# Reshaping a helical minibinder against a Eubacteriales immunity region protein

The target, an immunity region protein from Eubacteriales or possibly one domain of it: MGILDKIKDSIKGLVNKNKTRNPFELAEALGIILVEAPLKDGLNGCYHERSGFQFIYINSDLPYEKRLMVAAHELGHAILHRGRNILYLSNNTYYTRGTFEREANLFAAELLLEDDFFEKYKHIENCTLEYVSQCECVSHELVDYKLKYLSE

The starting 90-residue binder: FDFDFDDGFDKEELKRLLKIAKDLHEVAKESFKKKRKKFKKKIKEAIDNGDSDETLEKIEKEFKKNKKKYSVVISELKDVIEKLKKELEN

Backbone model:
Amino acid sequence: MGILDKIKDSIKGLVNKNKTRNPFELAEALGIILVEAPLKDGLNGCYHERSGFQFIYINSDLPYEKRLMVAAHELGHAILHRGRNILYLSNNTYYTRGTFEREANLFAAELLLEDDFFEKYKHIENCTLEYVSQCECVSHELVDYKLKYLSE
Amino acid sequence: FDFDFDDGFDKEELKRLLKIAKDLHEVAKESFKKKRKKFKKKIKEAIDNGDSDETLEKIEKEFKKNKKKYSVVISELKDVIEKLKKELEN
């Protein structure tokens, strides 16, 4: 089973059980400690796991829409990269640094952008990826990942 | 932190990581203080409302779970800070 199928199955299970796609609500339901506080040095968020205990830190200075995206990304680590006893740092850029960061970004895109998300834009003439990215408050990369799925 | 010093972290990267670790340590401690205050309030309200012993036990059990989670994570952040300080001395 490919990583994309694993992500879809995980989200389907989470949403069916918890009746929400909101990453804050999902974190709470999973027993993950979610901490919203001002963070320094341009840090947007952080995933911290030790001894099976999971923490997500989100910079409270970010606008809500960005905090939502950061929460979804860190939740991706909590679901996909569990058991690694790790500290992942997310700065002011949505930079992919390897397989695990790409997987967390993909998880966030799948959670926040439903398969039919583009229906809102189908009647907009000359609709650009930049326009969709701005309207959904997600990175171009996340929108690109989601559209790649839909074409398959 | 998943450190691998063979990756060649320079002193400026180590200093930045130390600042982040100290910040996260304080953030985690403050988060626990807020949870403890909420727990104390929740227990007082449950007692004042005449809630069952079963309800009180649920509230206490939830707080004990959270206390254990915070204790482990705060302790590791302290250990990470000490390791980073030691590396910067070298």
């Amino acid at each position: 089973m490919g990583i994309l199928d694993k992500i879809k199955d995980s989200i389907k299970g989470l949403v069916n059980k918890n009746k929400t796609r909101n990453p804050f609500e999902l974190a709470e339901a999973l027993g993950i400690i979610l901490v919203e506080a001002p963070l320094k040095d341009g840090l947007n968020g952080c995933y911290h796991e030790r001894s099976g205990f999971q923490f997500i830190y989100i910079n409270s200075d970010l606008p809500y829409e960005k905090r939502l995206m950061v929460a979804a990304h860190e939740l991706g680590h909590a679901i996909l990269h569990r058991g690694r006893n790790i500290l992942y740092l997310s700065n002011n850029t949505y930079y992919t640094r390897g397989t695990f960061e790409r997987e967390a970004n993909l998880f966030a895109a799948e959670l926040l952008l439903e398969d039919d998300f583009f229906e809102k834009y189908k009647h907009i003439e000359n609709c650009t990826l930049e326009y969709v990215s701005q309207c959904e408050c997600v990175s171009h990369e996340l929108v690109d990942y989601k559209l790649k799925y839909l074409s398959e | 932190f998943d450190f691998d010093f063979d990756d060649g972290f320079d002193k400026e990267e180590l200093k930045r990581l130390l600042k982040i670790a100290k910040d996260l340590h304080e953030v985690a401690k403050e988060s626990f203080k807020k949870k403890r205050k909420k727990f104390k309030k929740k227990i007082k309200e449950a007692i004042d409302n005449g809630d069952s012993d079963e309800t009180l036990e649920k509230i206490e059990k939830e707080f004990k779970k959270n206390k254990k989670k915070y204790s482990v994570v705060i302790s590791e952040l302290k250990d990470v800070i000490e390791k980073l300080k030691k590396e910067l001395e070298n």

The binder lays two helices across a target sheet that presents Ile33, Val35, His48, Phe55 and Tyr57, with Lys40 and Arg50 at the margins. Its N-terminal loop reaches the target loop around Leu87. Nothing here is measured: every structure and outcome comes from prediction. Each step modifies the template, meaning the best design so far.

## 1. Asp2 and Lys19

The binder takes tyrosine in place of Asp2, which rests on target Ile86, and histidine in place of Lys19, which grazes target Asp41. With both present, its predicted grip is about the same, and the template stays. His19 hydrogen-bonds to Asp41 and meets target Lys40, while Tyr2 finds no lasting partner, so gain and loss may cancel.

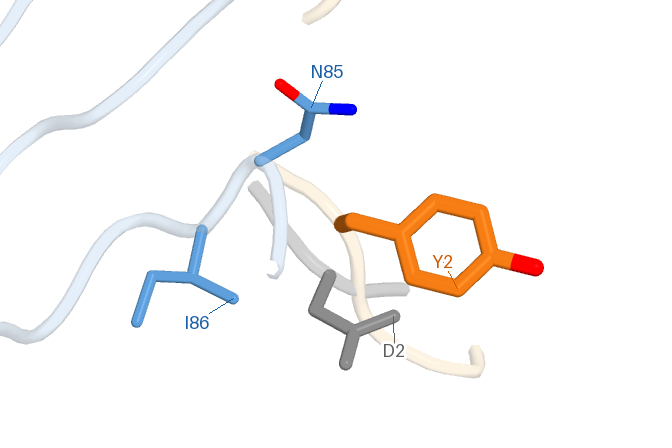
Tyrosine in place of Asp2 near target Asn85 and Ile86, with the old side chain gray, the new one orange and target residues blue. Here and below, any dashes link polar atoms that lie close in one sampled model; a bond that most other predictions lack is treated as absent in the text.

## 2. Val72 and Glu76

Next comes isoleucine in place of Val72, which lies against target Arg50 and Phe53, and glutamine in place of Glu76, which pairs with Arg50 and hydrogen-bonds to target His48. In silico, affinity falls far below the template's, and no reliable pose emerges. Glutamine cannot form the salt bridge, a plausible cause, though the larger isoleucine may contribute.

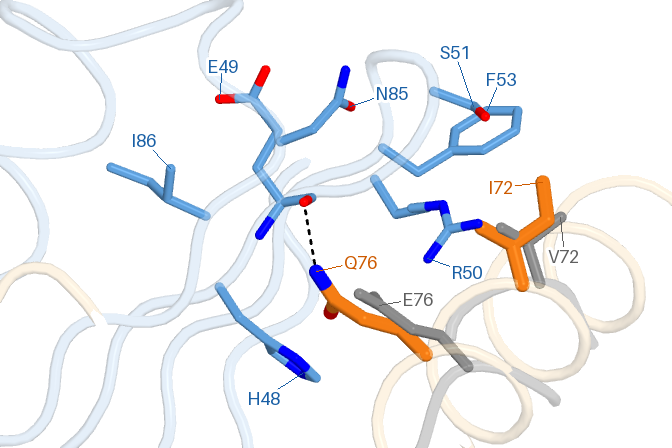
Isoleucine in place of Val72 and glutamine in place of Glu76, near target His48, Arg50 and Phe53.

## 3. Ala28 and Lys68

This step puts isoleucine in place of Ala28, which just reaches target Tyr57, and aspartate in place of Lys68, which leans on target Phe53. The modelled complex is likely no different in strength, so the template stands. Ile28 nestles against target Phe55 and Tyr57, but the short Asp68 nearly loses Phe53, perhaps an even trade.

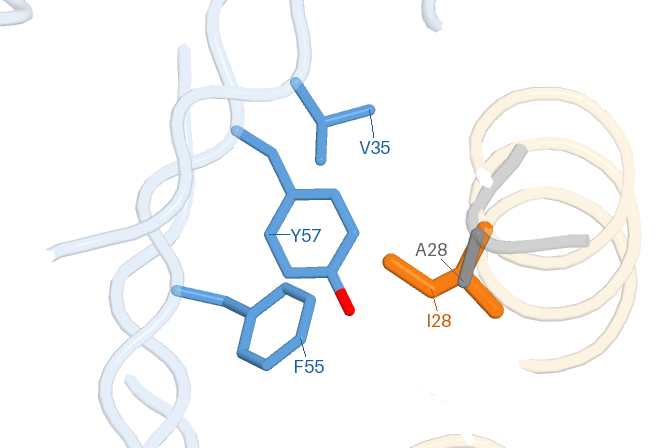
Isoleucine in place of Ala28, beside target Val35, Phe55 and Tyr57.

## 4. Arg16 and Glu76

Here we have isoleucine in place of Arg16, which brushes target Asp41 and Asn91, and tyrosine in place of Glu76, the partner of target His48 and Arg50. The pair is predicted to disfavor binding and is dropped. Ile16 finds target Tyr94, while Tyr76 touches Arg50 but loses the salt bridge and hydrogen bond. As in step 2, removing the acid may be costly.

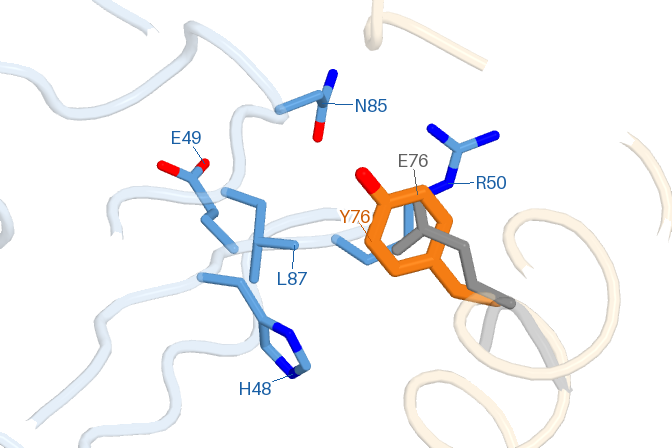
Tyrosine in place of Glu76, near target His48 and Arg50.

## 5. Asp23 and Ala28

The replacements are tyrosine in place of Asp23, which hydrogen-bonds to the backbone of target Lys40, and glycine in place of Ala28, at the edge of target Tyr57. This binder underperforms the template in the prediction. Tyr23 moves its backbone bond to target Pro38 and also touches Leu39, while Gly28 makes no stable contact. Glycine tends to destabilize helices, which could explain the decline.

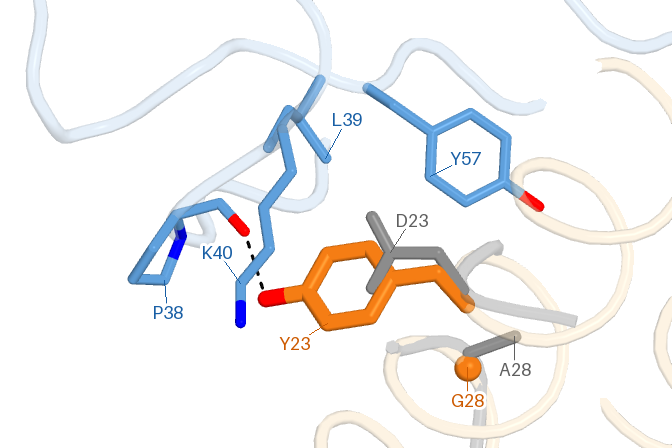
Tyrosine in place of Asp23 and glycine in place of Ala28, with target Pro38, Leu39, Lys40 and Tyr57.

## 6. Leu24 and Leu77

The binder receives lysine in place of Leu24, which sits on target Tyr57 and Leu87, and asparagine in place of Leu77, which covers target His48. With these, its predicted hold loosens drastically, and the pose becomes uncertain. Both bring polar groups into nonpolar packing, where shedding water is probably expensive.

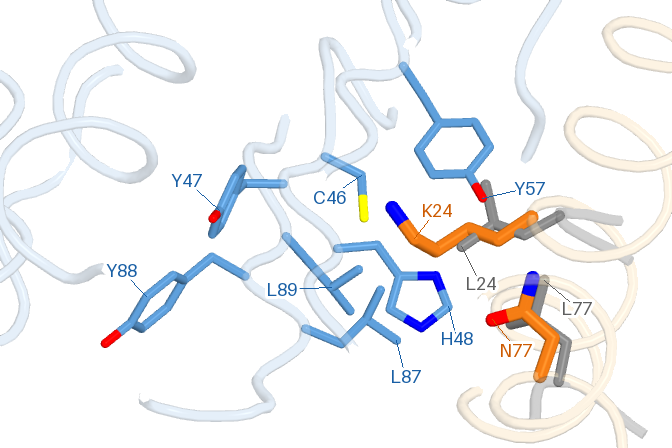
Lysine in place of Leu24 and asparagine in place of Leu77, laid onto the template's pose near target His48, Tyr57 and Leu87.

## 7. Asp23 and Tyr70

Now it is glutamine in place of Asp23, beside target Lys40, and tryptophan in place of Tyr70, which lies on target Ile33 and Phe55. Computed affinity declines relative to the template. Gln23 keeps the backbone bond and adds target Leu39. Trp70 trades Phe55 for target Val35, and binder Ser31, Lys68 and Lys69 each lose contact area, suggesting that the larger ring disturbs its neighbors.

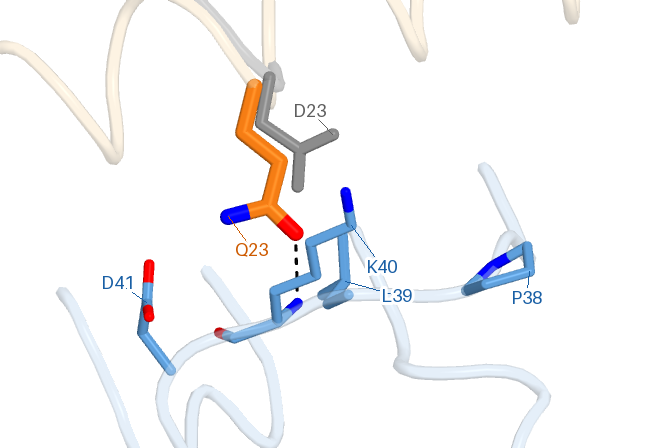
Glutamine in place of Asp23, beside target Pro38, Leu39, Lys40 and Asp41.

## 8. Phe1 and Val27

This variant has tryptophan in place of Phe1, on target Leu87, and isoleucine in place of Val27, on target Ala37 and Tyr57. The predicted complex is about as tight as before, and the template is retained. Both residues keep the same partners, so the extra bulk seems tolerated, although binder Asp23 loses its backbone bond and approaches the like-charged target Asp41.

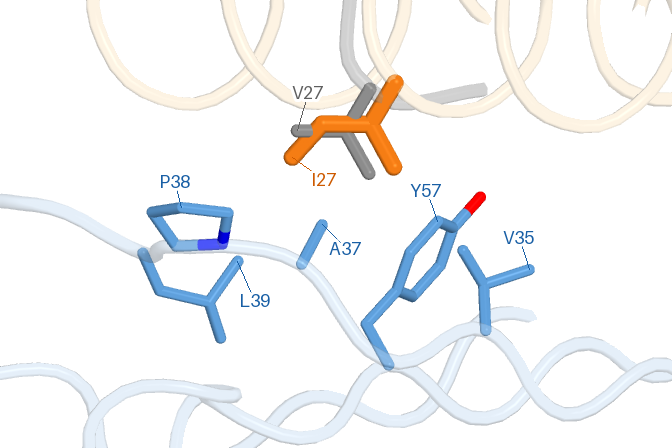
Isoleucine in place of Val27, near target Ala37 and Tyr57.

## 9. Ala28 and Tyr70

Glycine in place of Ala28, near target Tyr57, now accompanies asparagine in place of Tyr70, the ring on target Ile33 and Phe55. The combination strongly disfavors predicted binding and yields no trustworthy pose. Small, polar asparagine probably cannot cover that hydrophobic patch, and glycine may compound the damage.

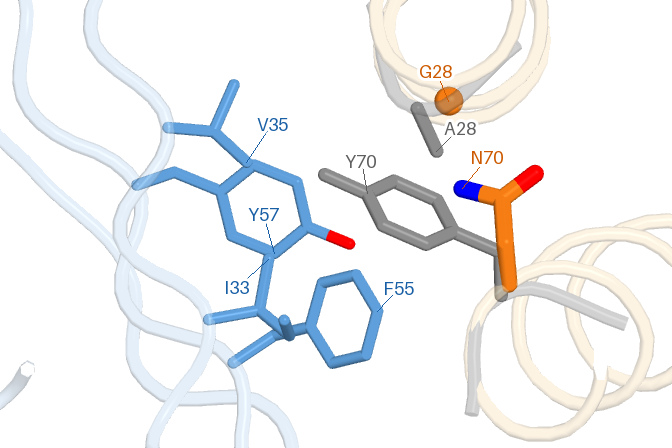
Glycine in place of Ala28 and asparagine in place of Tyr70, laid onto the template's pose near target Ile33, Phe55 and Tyr57.

## 10. Asp23 and Leu24

We next see alanine in place of Asp23, the contact to target Lys40, and methionine in place of Leu24, over target Tyr57 and Leu87. This binder greatly underperforms the template in the model and cannot be placed with confidence. Alanine has no side-chain hydrogen bond to offer, and flexible methionine may fit less well than leucine, but the effects cannot be separated.

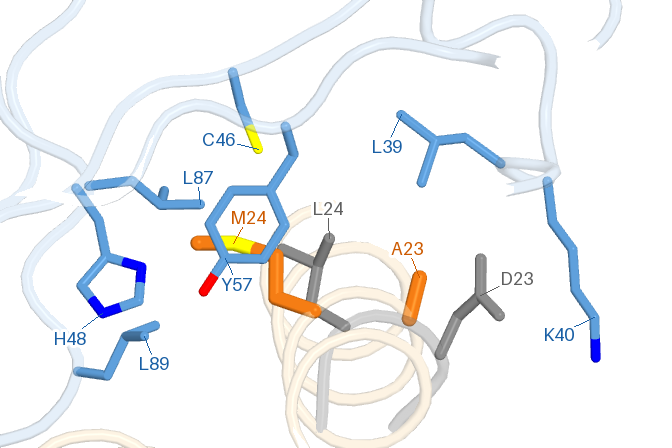
Alanine in place of Asp23 and methionine in place of Leu24, near target Lys40, Tyr57 and Leu87.

## 11. Phe1 and Val73

The binder takes methionine in place of Phe1, on target Leu87, and tyrosine in place of Val73, on target His48 and Phe55. With both present, its predicted hold tightens, and this becomes the template. Tyr73 spans target His48, Arg50, Phe55 and Tyr57, hydrogen-bonding to His48 and Tyr57. A ring with a polar tip seems suited to this mixed surface. The loop may help too: Met1 forms a backbone bond with Leu87, and binder Phe3 settles on His48 and Leu87.

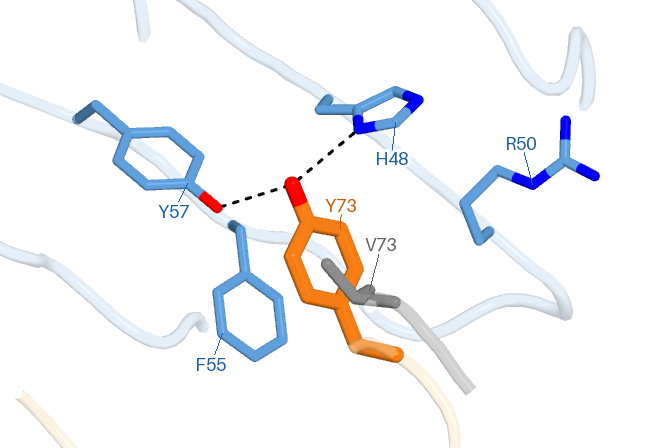
Tyrosine in place of Val73, among target His48, Arg50, Phe55 and Tyr57.

## 12. Glu62 and Lys69

This step brings arginine in place of Glu62, which has no regular partner, and alanine in place of Lys69, which touches target Ile33 and Phe53 and bonds to the backbone of Gly31. In silico, affinity improves over the template, and both replacements carry forward. Arg62 forms a salt bridge with target Glu28. Ala69 gives up the hydrogen bond but fits against target Ile33, Phe53 and Phe55. Complementary charge and a snugger fit could both contribute.

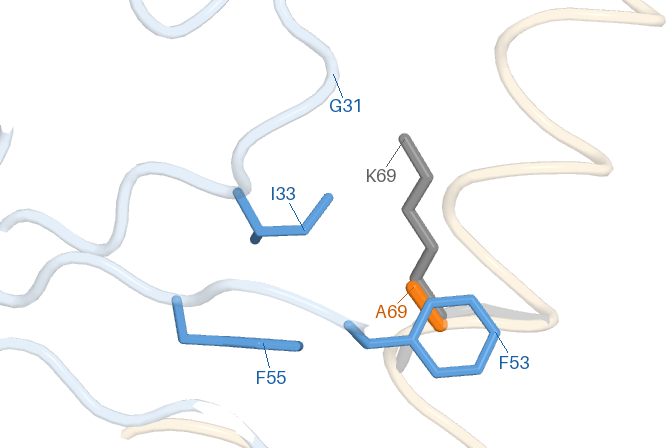
Alanine in place of Lys69, near target Gly31, Ile33, Phe53 and Phe55.

## 13. Ser31 and Ala69

Here the binder has phenylalanine in place of Ser31, against target Val35, and tyrosine in place of Ala69, against target Ile33, Phe53 and Phe55. The modelled complex is likely far looser than the template's, with no dependable pose. Either rigid ring may be too bulky where the helices approach the sheet.

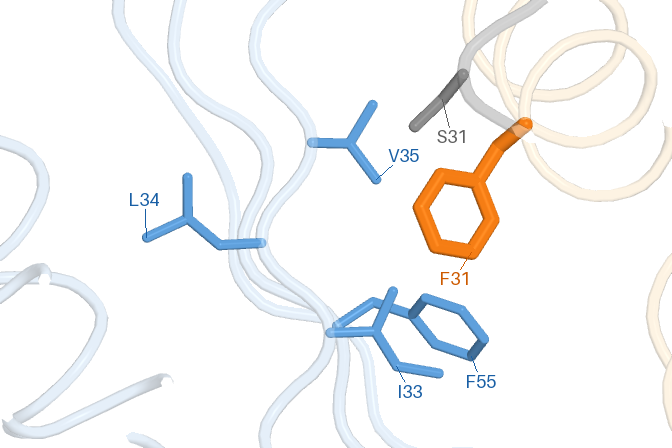
Phenylalanine in place of Ser31, near target Ile33, Val35 and Phe55.

## 14. Phe9 and Lys19

The replacements are tryptophan in place of Phe9, which in this template rests on target Tyr94 and Tyr95, and aspartate in place of Lys19, now salt-bridged to target Asp41. Together they disfavor predicted binding and are set aside. Neither new residue keeps a steady contact. Aspartate presumably repels Asp41, and the larger ring may not fit the tyrosines.

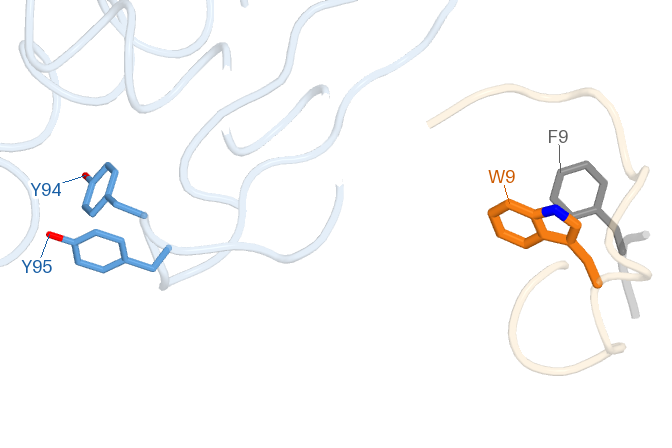
Tryptophan in place of Phe9, with target Tyr94 and Tyr95.

## 15. Asp23 and Val80

This variant carries glutamine in place of Asp23, which pairs with target Lys40 but sits near the like-charged Asp41, and aspartate in place of Val80, which skims target Arg50. It outperforms the template in predicted binding and is kept. Gln23 touches target Leu39 and bonds to the Lys40 backbone, probably easing repulsion. Asp80 forms a salt bridge with Arg50 and a hydrogen bond with target Tyr88. The pose shifts, bringing binder Phe3 and Phe5 onto Tyr88. Gln23 also appeared in the weaker step 7 variant, so its own share is uncertain.

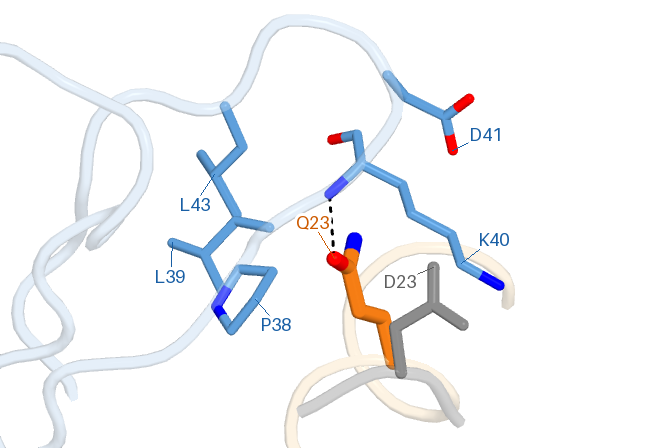
Glutamine in place of Asp23, alongside target Leu39, Lys40, Asp41 and Leu43.

## The resulting design

The best design overall comes from step 15: MDFDFDDGFDKEELKRLLKIAKQLHEVAKESFKKKRKKFKKKIKEAIDNGDSDETLEKIEKRFKKNKKAYSVYISELKDDIEKLKKELEN

It carries Met1, Gln23, Arg62, Ala69, Tyr73 and Asp80. Its modelled interface is confident, and its predicted binding is far better than at the start.

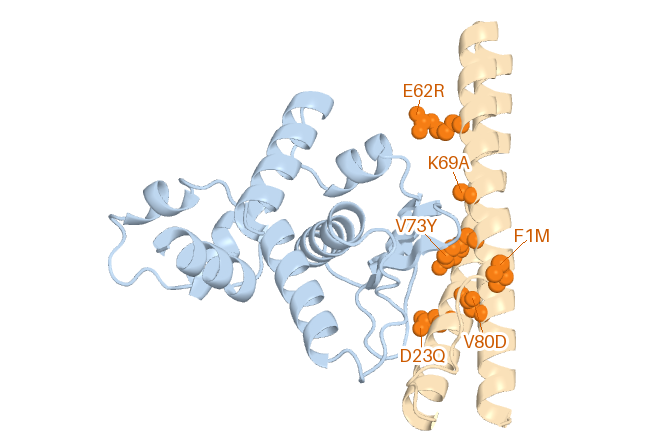
The whole final complex, with the target pale blue, the binder pale orange and side chains that differ from the start as orange spheres.

## What this target wants

Every replacement was made as one of a pair, so these preferences are inferences. Over the target's sheet, the predictions favor leucine at binder position 24, valine or isoleucine at 27, small residues at 31 and 69, and tyrosines at 70 and 73, the latter bonding to target His48 and Tyr57.

Around that core, they favor acids at binder positions 76 and 80 for target Arg50, arginine at 62 for target Glu28, and lysine or histidine at 19 for target Asp41. Glutamine at 23 can engage the target's Lys40 backbone, while the binder's loop phenylalanines cover target Tyr88.

The predictions argue against glycine at binder position 28, an acid at 19, rings at 31 and 69, polar residues at 24 and 77, and giving up Tyr70 or the charge of Glu76.